# Substitutions in a nanobody against a bacterial DUF433 protein

The target was a bacterial protein containing DUF433, possibly just one domain of it.

Target sequence: MNFVGRYIVTDPSICHGKPTFRGTRIFVKDVLEQVACGMAWESILEDWHGSITKEAITEAVQNHLRF

Starting nanobody: QVQLQESGGGSVQAGGSLTLSCAASGYPISRLDVGWFRQAPGKENEGVAAIDSSGGTTTYADSVKGRFTISRDNAKDTVYLRMNSLKPEDTAIYYCASISLLGDGSVLVLYWGQGTQVTVSS

Backbone model:
């Protein structure tokens, strides 16, 4: 059974169930690392050739939490 | 799609106890890593506790260690948060959520529950 946010999915058949952006094989963790490194979001979008949106990055950032 | 519903919130005096429940429907909770989160007025969401799908690994925020216990009962499709020695600063809306562990001590929340209010009076 796949878990689906608006832009983020976990599917056991895709990248061993690691969180990816819907319709891609782009790891959410890799994009979060780009954000944490201070990359401009326009540059992040360009790195992925427009396969993800600012809205998708926003969903990832908003739901990324520490204990 | 999974649905998560919290229950057990309410008002208690400082030093009291509450147990919150998180019931899953639409997907077995046994296949979920689950976290409890809270949001106090004017503050950002804070991780409280997490339990992996196997039940073998639990994690707690430093502010609640020794007072709160997370557990799961897969037969009832439920995760619990037992909260003891409650303090006024524990006042918040508490959410359960399905999560993904990212391997660096952080999580990605995949699906939030509805929230339940906990109010601790001095």
């Amino acid at each position: 059974m796949n878990f689906v946010g608006r832009y983020i999915v976990t599917d056991p058949s895709i990248c061993h169930g690691k969180p990816t952006f819907r319709g891609t094989r782009i790891f959410v963790k890799d994009v979060l690392e780009q954000v944490a490194c201070g990359m401009a979001w326009e540059s992040i979008l360009e790195d992925w050739h427009g396969s993800i949106t600012k809205e998708a990055i926003t969903e990832a950032v908003q739901n990324h939490l520490r204990f | 799609q999974v649905q998560l519903q919290e229950s057990g919130g309410g008002s208690v005096q400082a030093g009291g106890s509450l147990t919150l429940s998180c019931a899953a429907s639409g997907y077995p909770i046994s296949r979920l890593d689950v976290g409890w989160f809270r949001q106090a007025p004017g503050k950002e969401n804070e991780g409280v506790a997490a339990i992996d799908s196997s039940g073998g690994t639990t994690t707690y925020a430093d502010s609640v260690k020794g007072r709160f216990t997370i557990s799961r009962d897969n037969a009832k499709d439920t995760v619990y948060l037992r909260m003891n020695s409650l303090k006024p600063e524990d006042t918040a809306i508490y959410y359960c959520a399905s999560i993904s562990l990212l391997g660096d001590g952080s999580v990605l929340v995949l699906y939030w529950g509805q929230g339940t209010q906990v109010t601790v009076s001095s």

Residues are numbered sequentially along each chain, without an antibody scheme. All structures and binding outcomes here were computed rather than measured.

The nanobody's CDR3 lay along a target strand, with V107 and V109 forming backbone hydrogen bonds to target L65 and N63. Binder S106 hydrogen-bonded to target H64, D104 formed a salt bridge with target R66, and L108 rested against target P19, V28, A60 and N63. The nanobody's framework and CDR2 covered target L65 and F67, while CDR1 met target F3.

Each variant was built on the running best, initially this design, and compared with it.

## Y27K/G105E

Y27K/G105E ranked about the same and was not kept. In CDR1, lysine gave up the tyrosine's packing on target F3, while in CDR3, E105 gained a backbone hydrogen bond to target F67. These changes may have cancelled, or both been minor.

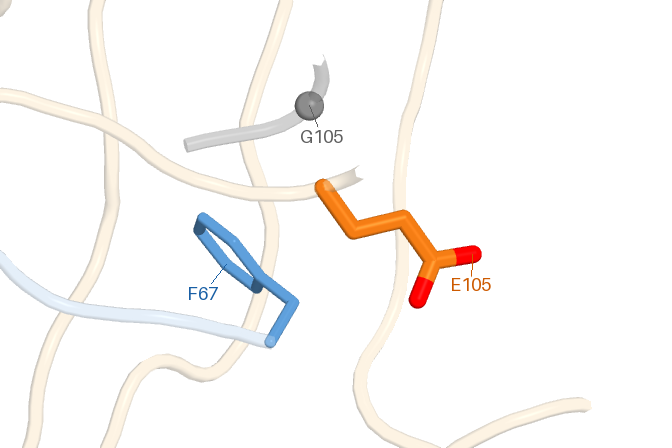
G105E beside target F67, with the old side chain gray, the new one orange and target residues blue. These views use one predicted model apiece and draw its polar contacts as dashes; the text follows the consensus of the predictions, so the two can differ.

## S106Q/V107W

S106Q/V107W was predicted to bind far worse. No reliable pose emerged. Both CDR3 residues had lain against the target's H64–F67 stretch, where larger side chains may have disrupted strand pairing.

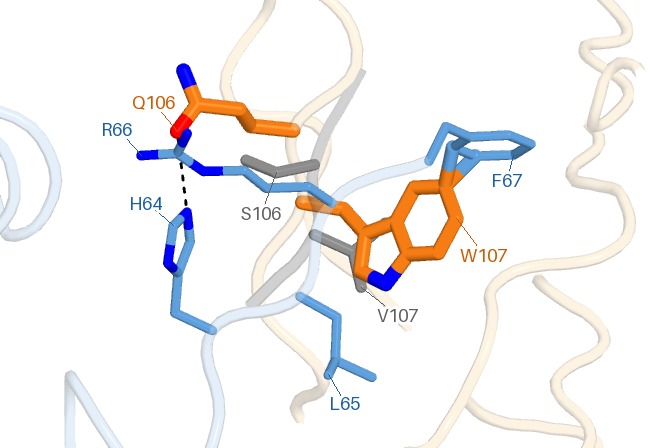
S106Q/V107W with target H64, L65, R66 and F67.

## V107I/L108M

V107I/L108M ranked worse, also without a dependable model of the complex. Both substitutions preserved hydrophobicity at the center of CDR3's contact, suggesting that shape mattered too.

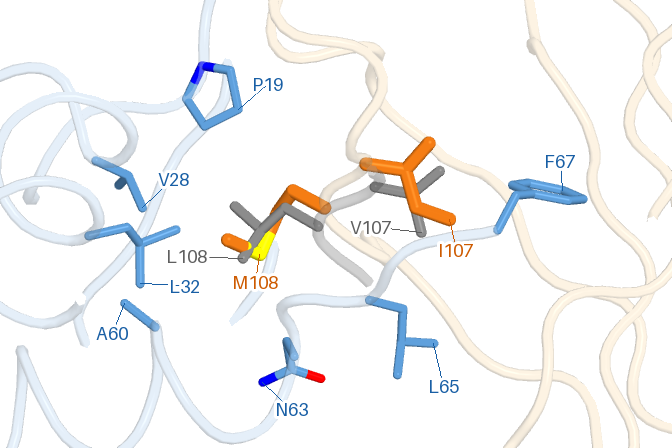
V107I/L108M with target P19, V28, A60, N63, L65 and F67.

## G105N

G105N was predicted to be tolerated, with no clear gain, and was not adopted. Glycine had only grazed target R66 and F67. Asparagine, like glutamate, made a backbone hydrogen bond to F67, apparently insufficient by itself.

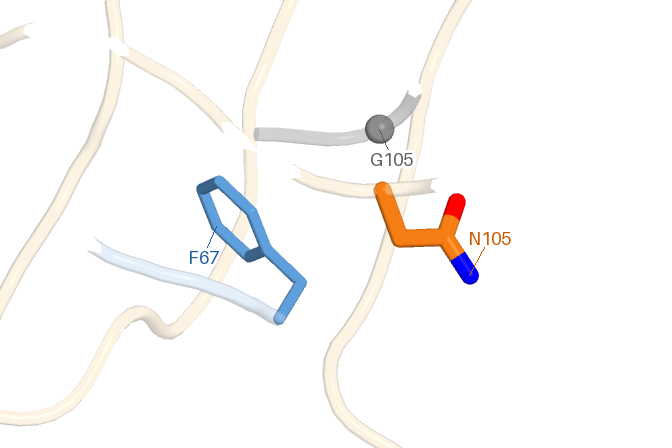
G105N beside target F67.

## L101W

L101W was predicted to bind better and became the running best. This CDR3 leucine had made no lasting target contact, whereas tryptophan packed against target F67, plausibly because its broad ring could reach the phenylalanine. Framework G47 also gained a backbone hydrogen bond to target R66.

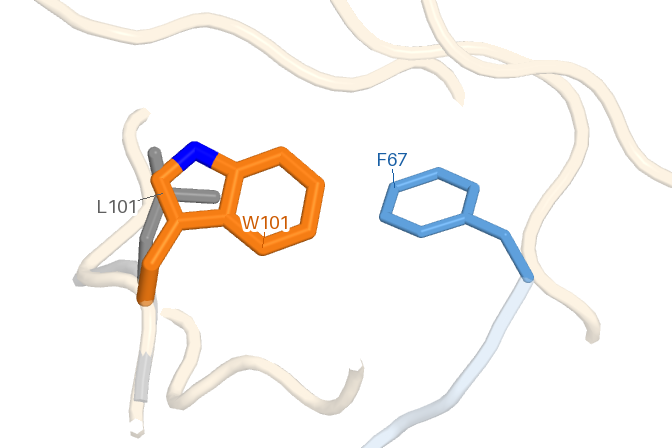
L101W beside target F67.

## S106V/L110D

S106V/L110D ranked far worse, and its pose could not be placed reliably. Valine lacks the hydroxyl that serine could offer target H64, and aspartate put a charge where CDR3's L110 had packed on target V4 and T10. Either could have been responsible.

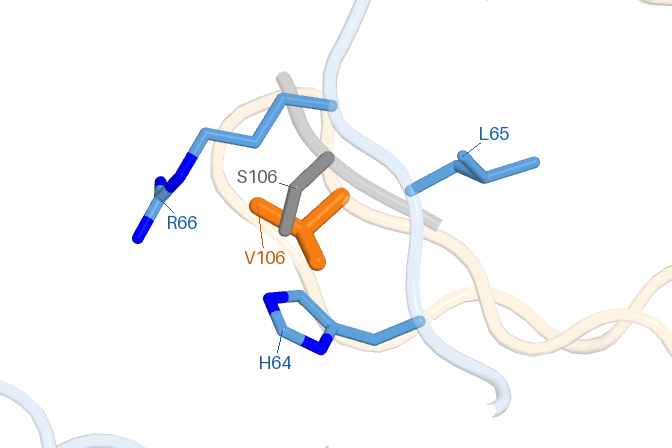
S106V with target H64, L65 and R66.

## I99D

I99D was predicted to destabilize the complex. The isoleucine had scarcely reached target F67, and aspartate held no steady contact. Binder L108 gained packing on target A60, but the W101 and G47 contacts vanished, suggesting that I99 supported CDR3's shape.

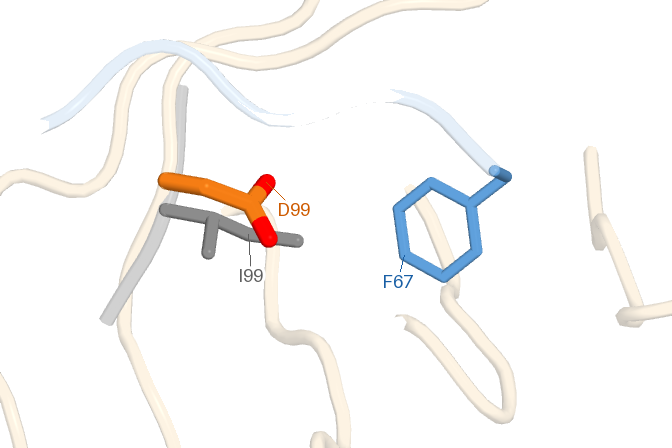
I99D near target F67.

## L110F

L110F was predicted to bind worse. Phenylalanine exchanged leucine's contacts with target V4 and T10 for F3, G5, I8, E59 and N63. Despite further gains nearby, the W101 and G47 contacts were lost, as was framework W112's hydrogen bond to target N63. The ring may have fitted at its neighbors' expense.

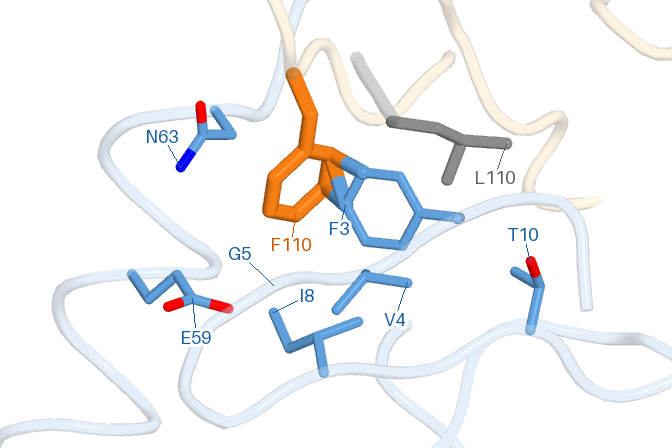
L110F with target F3, V4, G5, I8, T10, E59 and N63.

## S106W

S106W ranked worse and yielded no trustworthy pose. This single substitution supported a preference for small, polar serine beside target H64 and R66.

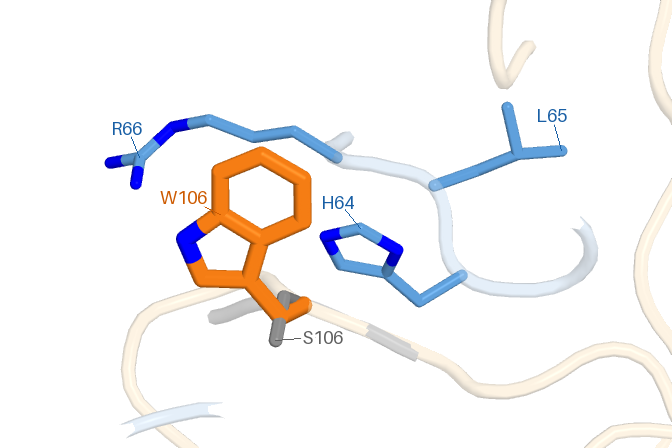
S106W with target H64, L65 and R66.

## V107I

V107I was predicted to be damaging. Isoleucine kept the backbone bond to target L65 and the packing on L65 and F67. Elsewhere, G47 lost its bond to target R66 and L108 gained target A60, so the extra carbon may have shifted a snug fit.

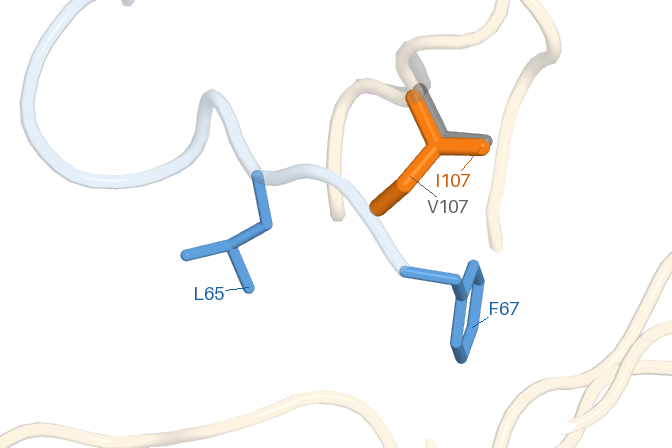
V107I against target L65 and F67.

## T59V

T59V in CDR2 left the ranking essentially unchanged and was set aside. Valine packed on target F67 as the similarly shaped threonine had, so the hydroxyl seemed dispensable. Binder W101 lost its F67 contact without an evident penalty.

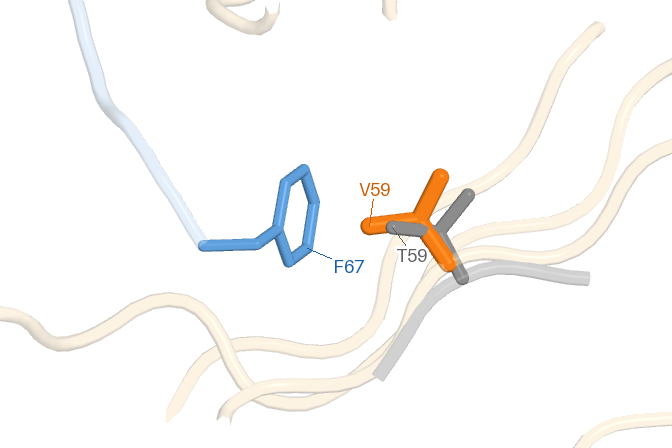
T59V beside target F67.

## L110M

L110M ranked level with the running best, which stayed in place. Methionine retained target T10 and traded V4 for P19, apparently an even exchange between flexible hydrophobic side chains.

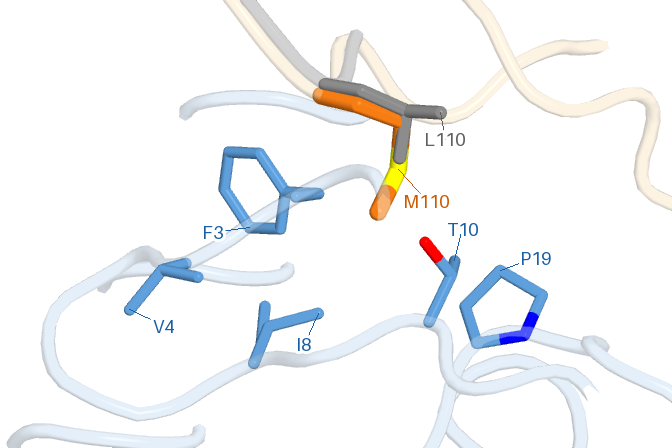
L110M with target F3, V4, I8, T10 and P19.

## S100I/L110Y

S100I/L110Y was predicted to bind far better, and both substitutions were carried forward. In CDR3, S100 had touched target P19, whereas isoleucine packed on target F3 and T10. Y110 left target V4 and T10 for F3, E59 and N63, and hydrogen-bonded to E59, which phenylalanine's side chain could not do.

Binder D104 moved from target R66 toward K29, G105 bonded to the backbone of target F67, and G47 lost its bond. With so much rearranged, neither substitution could take sole credit.

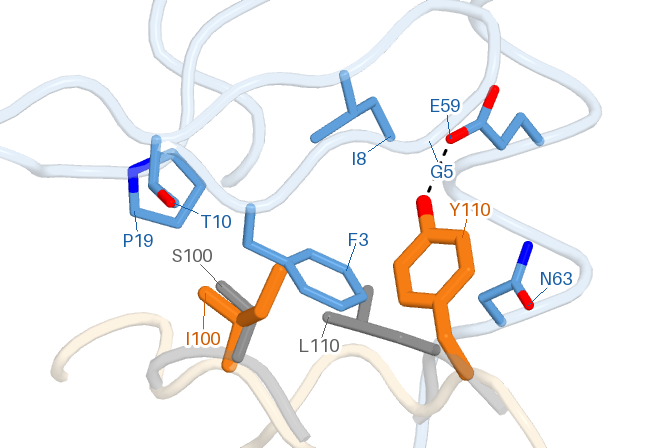
S100I/L110Y with target F3, T10, P19, E59 and N63, the old binder overlaid on the new pose.

## I100S/Y110Q

I100S/Y110Q ranked far worse. Serine only brushed target T10 and P19, while glutamine kept target F3 but lost E59 and N63. Polarity at 110 apparently could not make up for losing the ring and the isoleucine together.

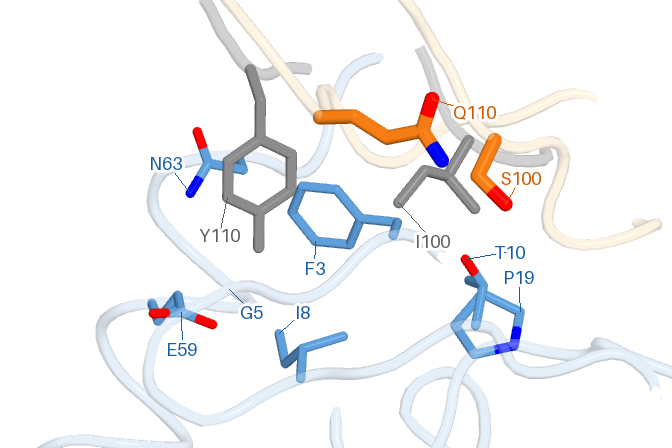
I100S/Y110Q with target F3, T10, P19, E59 and N63.

## R31S/G105N

R31S/G105N was predicted to be advantageous and became the running best. CDR1 position 31 hardly touched target M1 before or after. N105 kept the backbone bond to target F67 and added packing against it. Since G105N alone had been neutral earlier, the gain could reflect its new surroundings, R31S, or both.

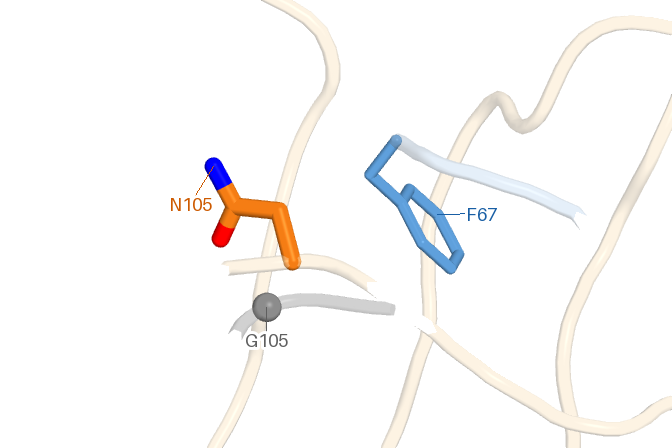
G105N next to target F67.

## N105G/Y110L

N105G/Y110L was predicted to destabilize the complex greatly. Glycine lost both interactions with target F67, and leucine met target F3 in place of G5, E59 and N63. Binder D104 regained its salt bridge to target R66 without rescuing the design. I100 was still present, suggesting that it was insufficient without these partners.

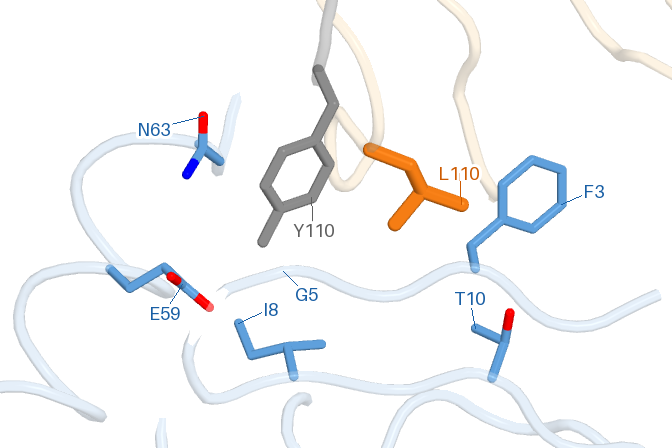
Y110L with target F3, G5, I8, T10, E59 and N63.

## I100K/V107I

I100K/V107I was predicted to bind far worse. Lysine packed on target V4 and T10 but lost F3 and P19, nonpolar residues probably ill suited to its charge. I107 kept target L65 but lost F67. V107I had already been unfavorable alone, so lysine's share was uncertain.

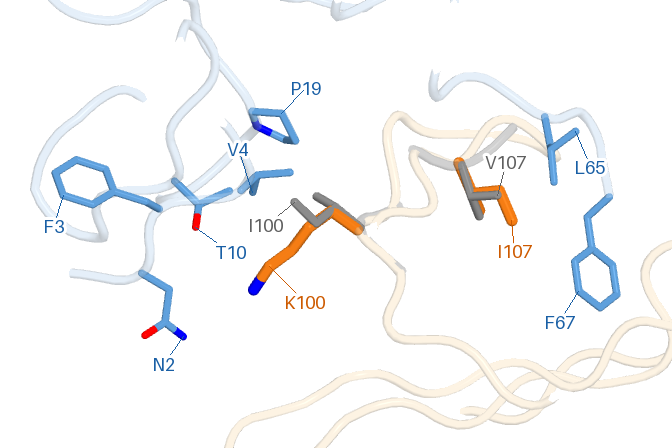
I100K/V107I with target F3, V4, T10, P19, L65 and F67.

## S53R/V109A

S53R/V109A was predicted to be neutral and was not retained. CDR2's S53 had barely reached target M1, and arginine found no steady partner. In CDR3, alanine lost valine's packing on target L65 but kept the backbone bond to target N63, perhaps this position's main contribution.

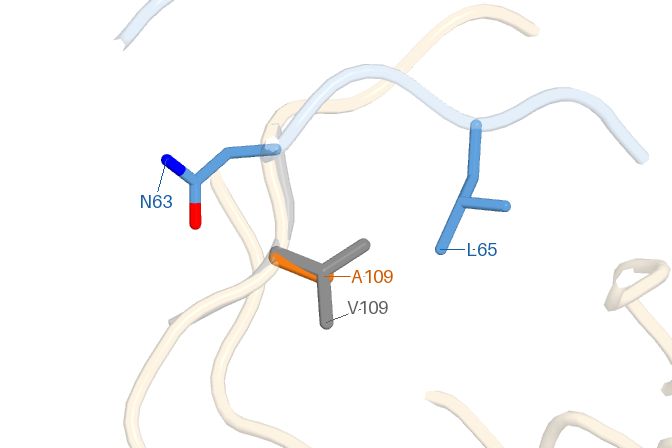
V109A with target N63 and L65.

## The overall best design

The best design carried R31S/S100I/L101W/G105N/L110Y. It ranked far better than the start, and its interface was predicted with confidence.

Final sequence: QVQLQESGGGSVQAGGSLTLSCAASGYPISSLDVGWFRQAPGKENEGVAAIDSSGGTTTYADSVKGRFTISRDNAKDTVYLRMNSLKPEDTAIYYCASIIWLGDNSVLVYYWGQGTQVTVSS

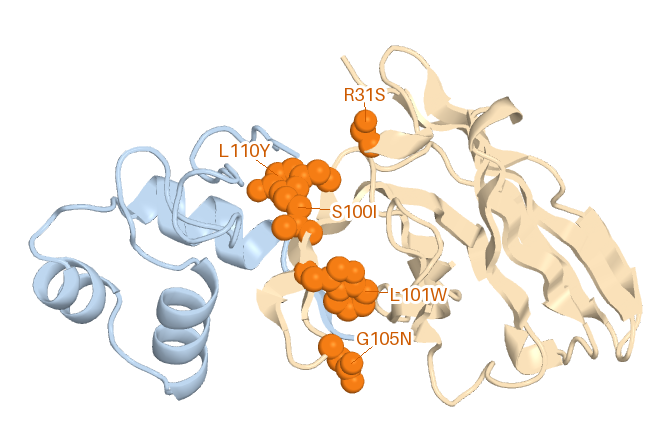
The whole final complex, with the target pale blue, the binder pale orange and side chains that differ from the start as orange spheres.

## What the predictions favor

The predictions favored a CDR3 paired with the target's N63–F67 stretch through the backbones of binder positions 105, 107 and 109. Along it, they preferred serine at 106 for target H64, and valine over larger residues at 107 for target L65 and F67. Binder L108 lay among target I8, V28, A60, N63 and H64, though it was never changed alone.

Around this core, they favored nonpolar cover for target F67 from binder F37, A50 and W101, joined by N105. The largest predicted gain paired hydrophobic I100, against target F3 and T10, with Y110, whose ring packed on the target's E59–N63 helix and whose hydroxyl suited E59.

The predictions argued against bulk at binder positions 106 and 107, aspartate at 99 and phenylalanine alone at 110. Charges at 100 or 110 also fared poorly, although only in paired substitutions. Extra contacts were no guarantee of better predicted binding, especially when they came at the cost of existing ones.